The target is a bacterial PadR-family transcriptional regulator: MERNQGNLLQGTLDLLILKAIGDGEFHGLGIARRVEQITGDTFKVRPGSLFPALHRMEEAGWLKSFWGASENNRRAKYYRRTKAGERQLGVETEQWTTISRAIGHALKTT

The starting design is a 70-residue minibinder: QPEIEEEELSEDERNEADEEAYEELYKRNVARGKAAGLSKAEIRAVAYDNSEEETHEALQRAFRRVIARR

Here is the predicted structure of the unmutated complex.
């Protein structure tokens, strides 16, 4: 059972989504673009990964959604980060800082 | 019915269709899990597992709706 790797992958995307949204409001395409931008195009965000994550994160209370108009006056669902989402970003950031530091230490052991 | 290709949609149309399709799949999976008596954790573990066929069908329905609203 590889649920730990699945959770790690979800946690990585969740972290990036929370960071990408920040204090703003973005629709799905906008969130994907910002994640790619802030990671220097290292991560390609596909709809099949993005939208399930957005819905799961809204269910968890980390995001809220609302309908609005896009630049081309079509309706789009926008997302904003909640206070719970802000706290979750802090949790996720500390977890990755710890992991990154540990791995960095291990790789420098000679 | 003729299938609609992704390239026939603008980016805004595709964003709207993707949102609708994945919301439909998510809601259906959550409802199905609740009806089966799964816990919240169990539902979360499977709510995002969609077959390629289910995803394709949901996208096709969403593409048609978006085009109909042109």

The site combines a nonpolar patch (target L29, P47, F51 and P52) with polar and basic neighbours, including H55, R74, K77 and Y79. The binder meets it mainly through helix 1. All structures and binding effects here are computed, not measured. Each mutant carries substitutions in the template, the best binder so far.

## Mutant 1

Problem: In helix 1, binder D18 rests against target P47 and F51. What does D18Y do?

Solution: Predicted affinity increases, and D18Y enters the template. Y18 keeps these partners and also reaches target L29. An aromatic ring probably suits this nonpolar patch better than a carboxylate.

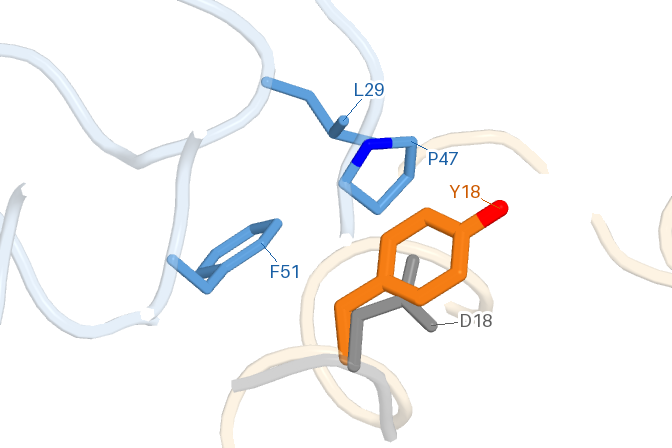
D18Y beside target L29, P47 and F51, with the old side chain gray, the new one orange and target residues blue. Throughout, dashed lines are the polar contacts of just the one model drawn; the description keeps to bonds found in a majority of the models.

## Mutant 2

Problem: Binder N15, in helix 1, touches target H27 and L29 and hydrogen-bonds to the G28 and L29 backbone. How does N15T fare?

Solution: It is predicted to be severely damaging. T15 keeps the packing but loses the hydrogen bonds, probably because its short, branched side chain cannot position a polar group suitably.

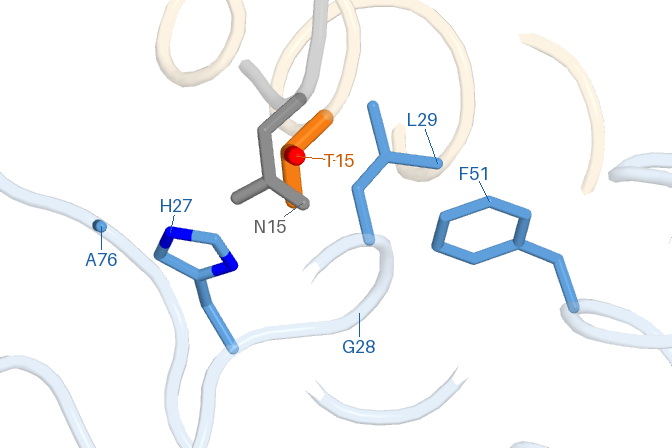
N15T with target H27, G28, L29, F51 and A76.

## Mutant 3

Problem: Binder Y18 covers target L29, P47 and F51, while loop residue Y48 meets target P52, H55 and R56. What follows from Y18E with Y48S?

Solution: Predicted affinity decreases. E18 loses L29, and S48 retains only P52. Reduced packing plausibly outweighs new salt bridges elsewhere, though neither substitution is tested alone.

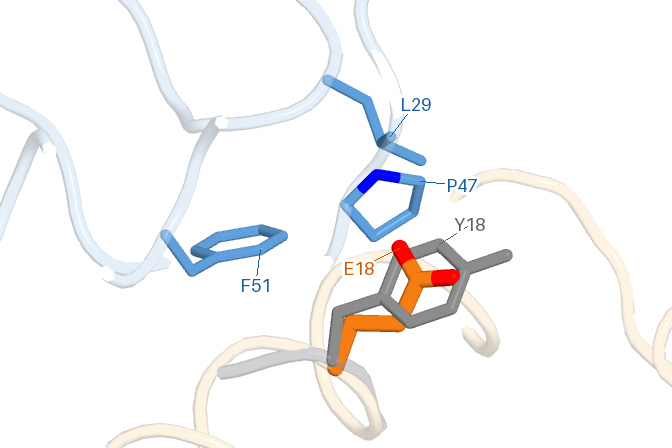
Y18E with target L29, P47 and F51.

## Mutant 4

Problem: In helix 1, binder D12 hydrogen-bonds to target S70 and N72, and E16 forms a salt bridge with target R74. What do D12H and E16A do together?

Solution: Predicted affinity decreases sharply. Neither new residue keeps a stable contact, and the binder sits differently, suggesting that one or both acids help orient it.

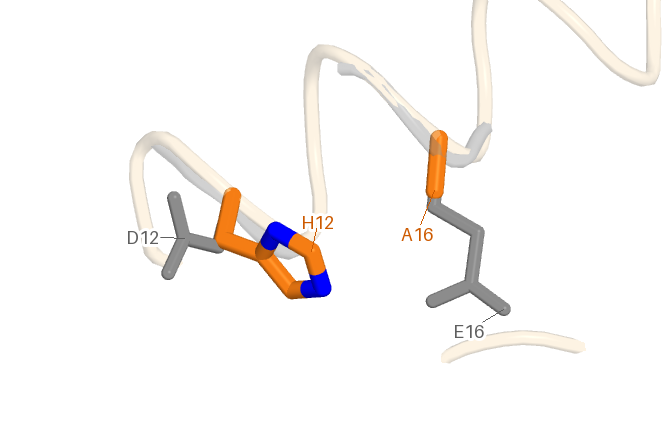
D12H and E16A, with the old binder laid onto the new pose.

## Mutant 5

Problem: In helix 1, binder R14 grazes target L29, and Y26 grazes target H55 and E59. Binder Y48 meets target P52, H55 and R56. How do R14K, Y26R and Y48F fare?

Solution: The combination is predicted to be advantageous, and all three join the template. K14 remains peripheral, R26 lies against H55, and F48 keeps P52 and H55. Binder D12 gains a hydrogen bond to target H27. Better packing around H55 may contribute, but individual effects are unresolved.

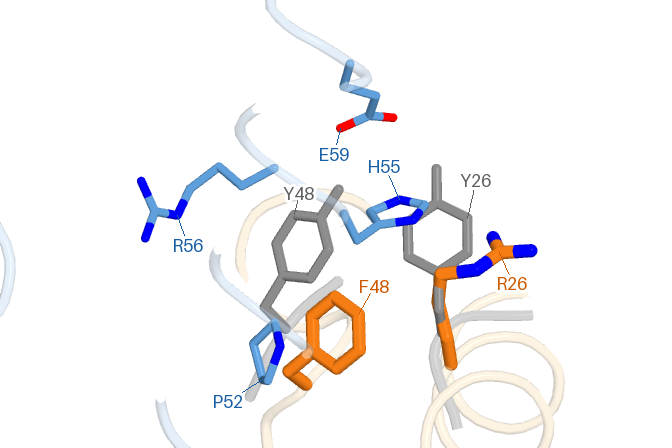
Y48F and Y26R with target P52, H55, R56 and E59.

## Mutant 6

Problem: Target R74 forms a salt bridge with binder E13 (helix 1) and a backbone hydrogen bond with binder V66 (helix 3). What happens with E13I and V66M?

Solution: The pair is predicted to be damaging. M66 preserves the backbone bond, while I13 merely leans on R74. Losing that charge pairing may be responsible, although other salt bridges appear.

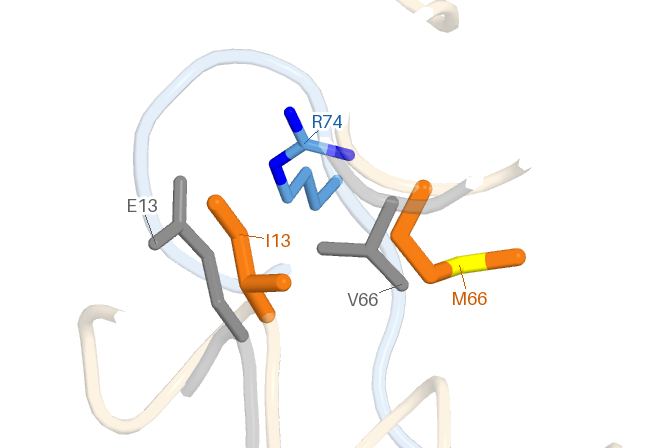
E13I and V66M with target R74.

## Mutant 7

Problem: Binder K40, in helix 2, has no lasting target contact. What is the effect of K40E?

Solution: Predicted affinity is essentially unchanged, and the template keeps K40. E40 also finds no partner, which probably explains why reversing the charge matters little.

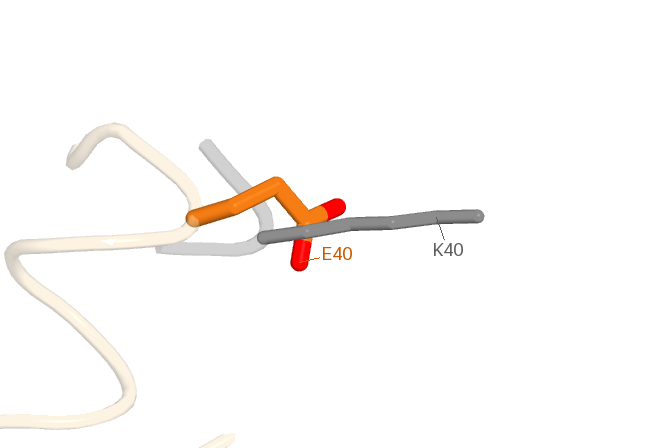
K40E in the binder.

## Mutant 8

Problem: Binder V66 makes a backbone hydrogen bond to target R74. How does V66A compare?

Solution: It is predicted to be tolerated, but is not carried forward. A66 retains the bond, as expected for an interaction that uses the main chain.

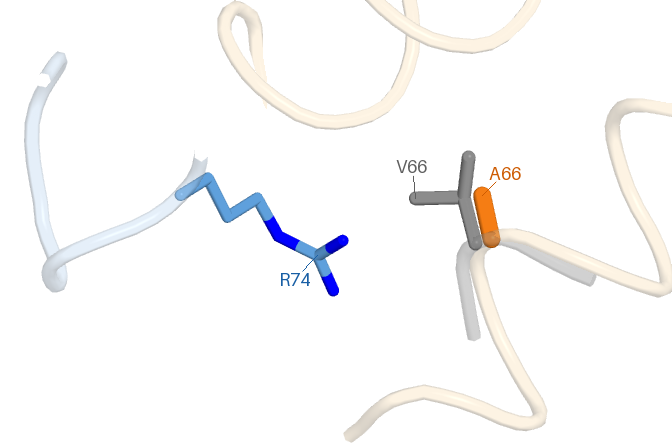
V66A with target R74.

## Mutant 9

Problem: Binder D12 hydrogen-bonds to target H27 and lies near the target's acidic E71, while N15 bonds to the target backbone. What do D12H and N15S do?

Solution: Predicted affinity decreases. H12 now touches target A76, while S15 keeps the backbone bonds and adds a bond to H27. Losing the aspartate may be the cost, but serine could also contribute.

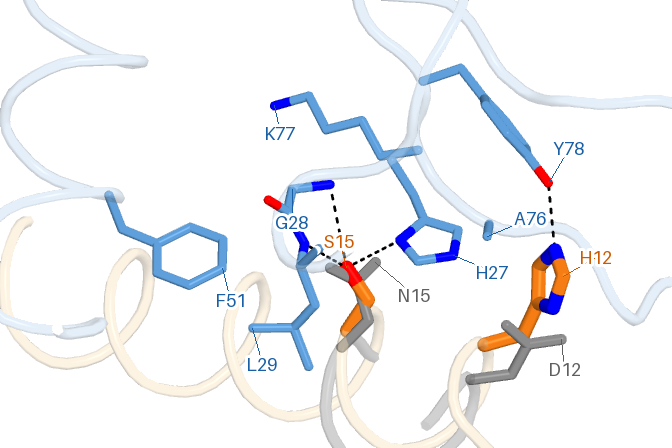
N15S and D12H with target H27, G28, L29, F51, A76, K77 and Y78.

## Mutant 10

Problem: Binder E19 (helix 1) touches target F51 and K77 and hydrogen-bonds to Y79. Binder F48 meets target P52 and H55, and binder T55 (helix 3) has no regular partner. What follows from E19V, F48Y and T55I?

Solution: Together they are predicted to be highly damaging. V19 loses Y79, Y48 adds a hydrogen bond to H55, and I55 stays unengaged. The lost Y79 interaction is the likeliest cause, though it is not isolated.

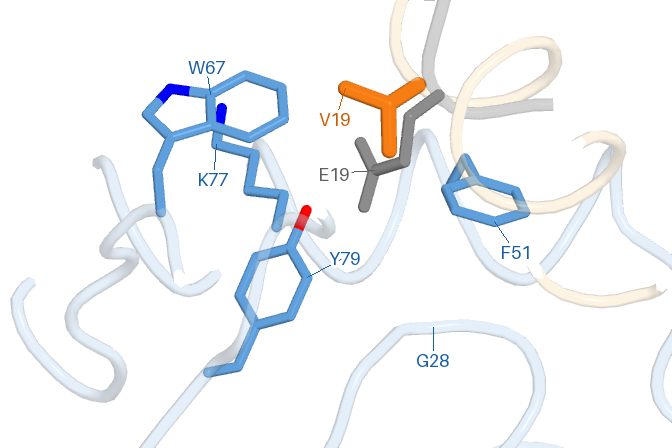
E19V with target G28, F51, W67, K77 and Y79.

## Mutant 11

Problem: Binder R26 lies against target H55. What does R26L change?

Solution: Predicted affinity holds about level, and R26 stays in the template. L26 also touches H55, suggesting that this contact needs no positive charge.

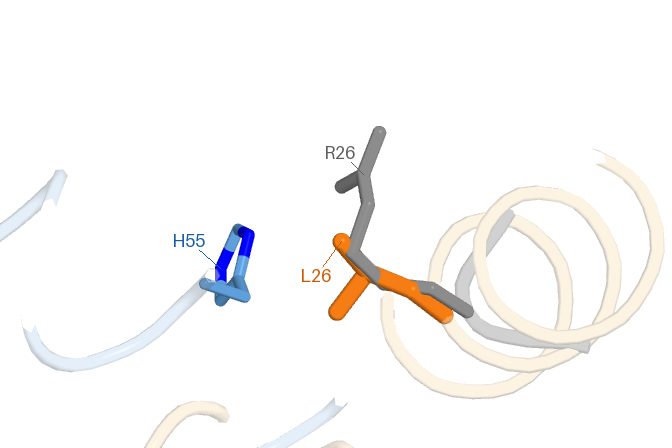
R26L with target H55.

## Mutant 12

Problem: Binder D12 bonds to target H27, N15 bonds to the target backbone, and R26 touches target H55. How do D12L, N15S and R26Q fare?

Solution: The set is predicted to be damaging. L12 rests on target H27 and A76, S15 keeps the backbone bonds, and Q26 keeps H55. Binder Y22 loses its hydrogen bond to the target G48 backbone. That loss, or the replacement of D12 or N15, may be responsible.

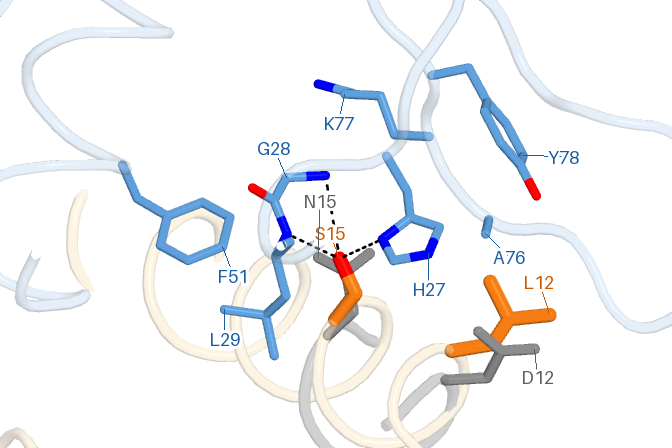
N15S and D12L with target H27, G28, L29, F51, A76, K77 and Y78.

## Mutant 13

Problem: Binder N15 bonds to the backbone of target G28 and L29, and E16 pairs with target R74. What happens with N15L and E16W?

Solution: Predicted affinity decreases steeply. L15 reaches target F51 but cannot make the hydrogen bonds, and W16 touches R74 without a salt bridge. Nonpolar bulk apparently fails to replace these polar interactions.

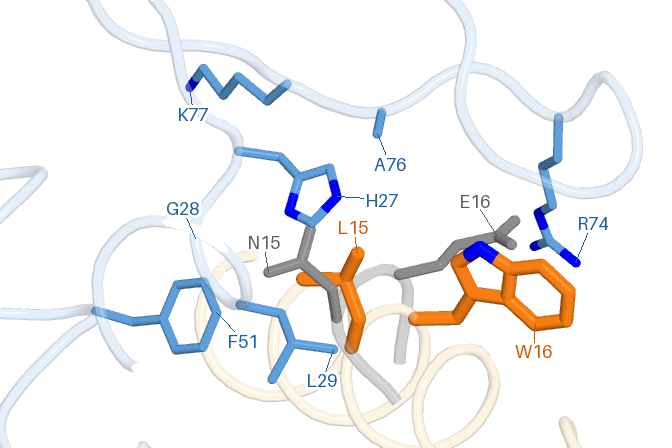
N15L and E16W with target H27, G28, L29, F51, R74, A76 and K77.

## Mutant 14

Problem: Binder K14 grazes target L29, N15 bonds to the target backbone, and Y18 covers the nonpolar patch. What do K14L, N15W and Y18E do?

Solution: A large decrease in predicted affinity follows. The binder shifts, L14 loses contact, W15 spreads across the patch without the backbone bonds, and E18 keeps only target P47. Binder E19 also loses its bond to target Y79. The bulky tryptophan may displace helix 1, though the substitutions cannot be separated.

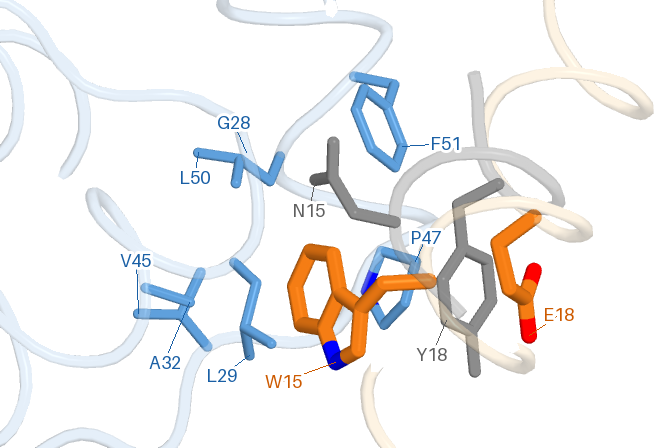
N15W and Y18E with target G28, L29, A32, V45, P47, L50 and F51.

## Mutant 15

Problem: Binder K14 brushes target L29, and V66 bonds through its backbone to target R74. What is the result of K14W with V66H?

Solution: The pair is predicted to be severely damaging. The binder cannot be placed reliably on the target, so contacts offer no explanation.

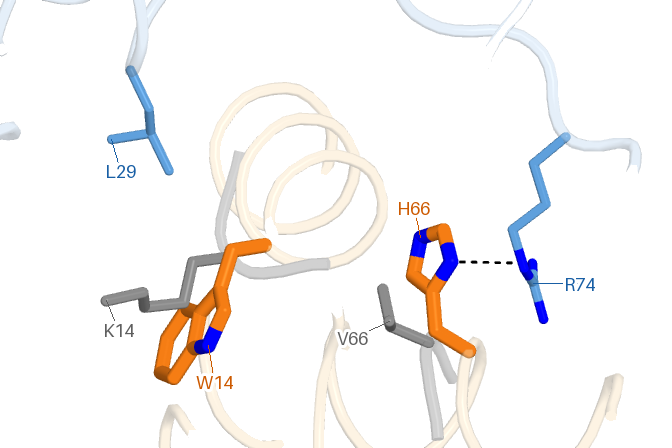
K14W and V66H with target L29 and R74.

## Mutant 16

Problem: Neither binder N50, in a loop, nor L59, in helix 3, consistently touches the target. How do N50S and L59E fare?

Solution: Predicted affinity increases, and both enter the template. Neither new residue engages the target, and binder V66 loses its bond to target R74. The contacts do not explain the gain.

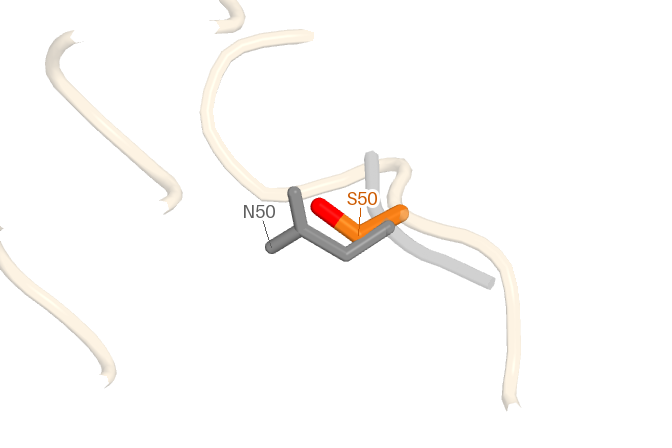
N50S in the binder.

## The final design

The best design carries R14K, D18Y, Y26R, Y48F, N50S and L59E, and its predicted affinity is far above that of the start: QPEIEEEELSEDEKNEAYEEAYEELRKRNVARGKAAGLSKAEIRAVAFDSSEEETHEAEQRAFRRVIARR

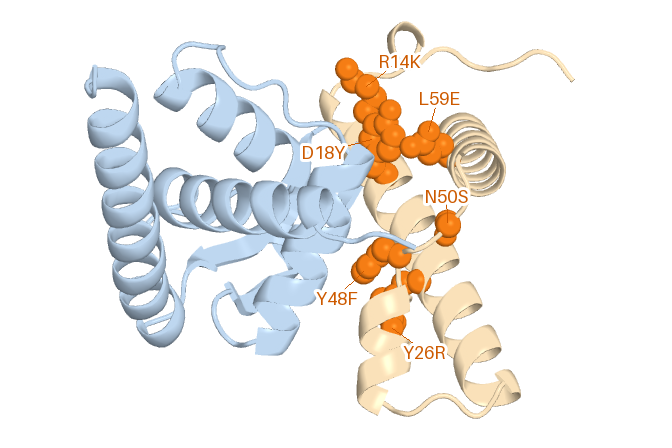
The final complex, with the target pale blue, the binder pale orange and side chains that differ from the start as orange spheres.

The predictions favor a binder whose helix 1 combines aromatic packing with well-placed polar groups. Binder Y18 and Y22 cover the target's nonpolar patch, while F48 meets target P52 and H55. Position 26 reaches H55 with either arginine or leucine. At position 15, asparagine is favored for bonding to the backbone of target G28 and L29. Acids also appear preferable at binder positions 12, 13, 16 and 19, facing target H27, R74 and Y79, although that evidence comes from combined substitutions.

The predictions argue against threonine or large nonpolar residues at position 15, an acid at position 18, and trading the helix's hydrogen bonds and salt bridges for nonpolar bulk.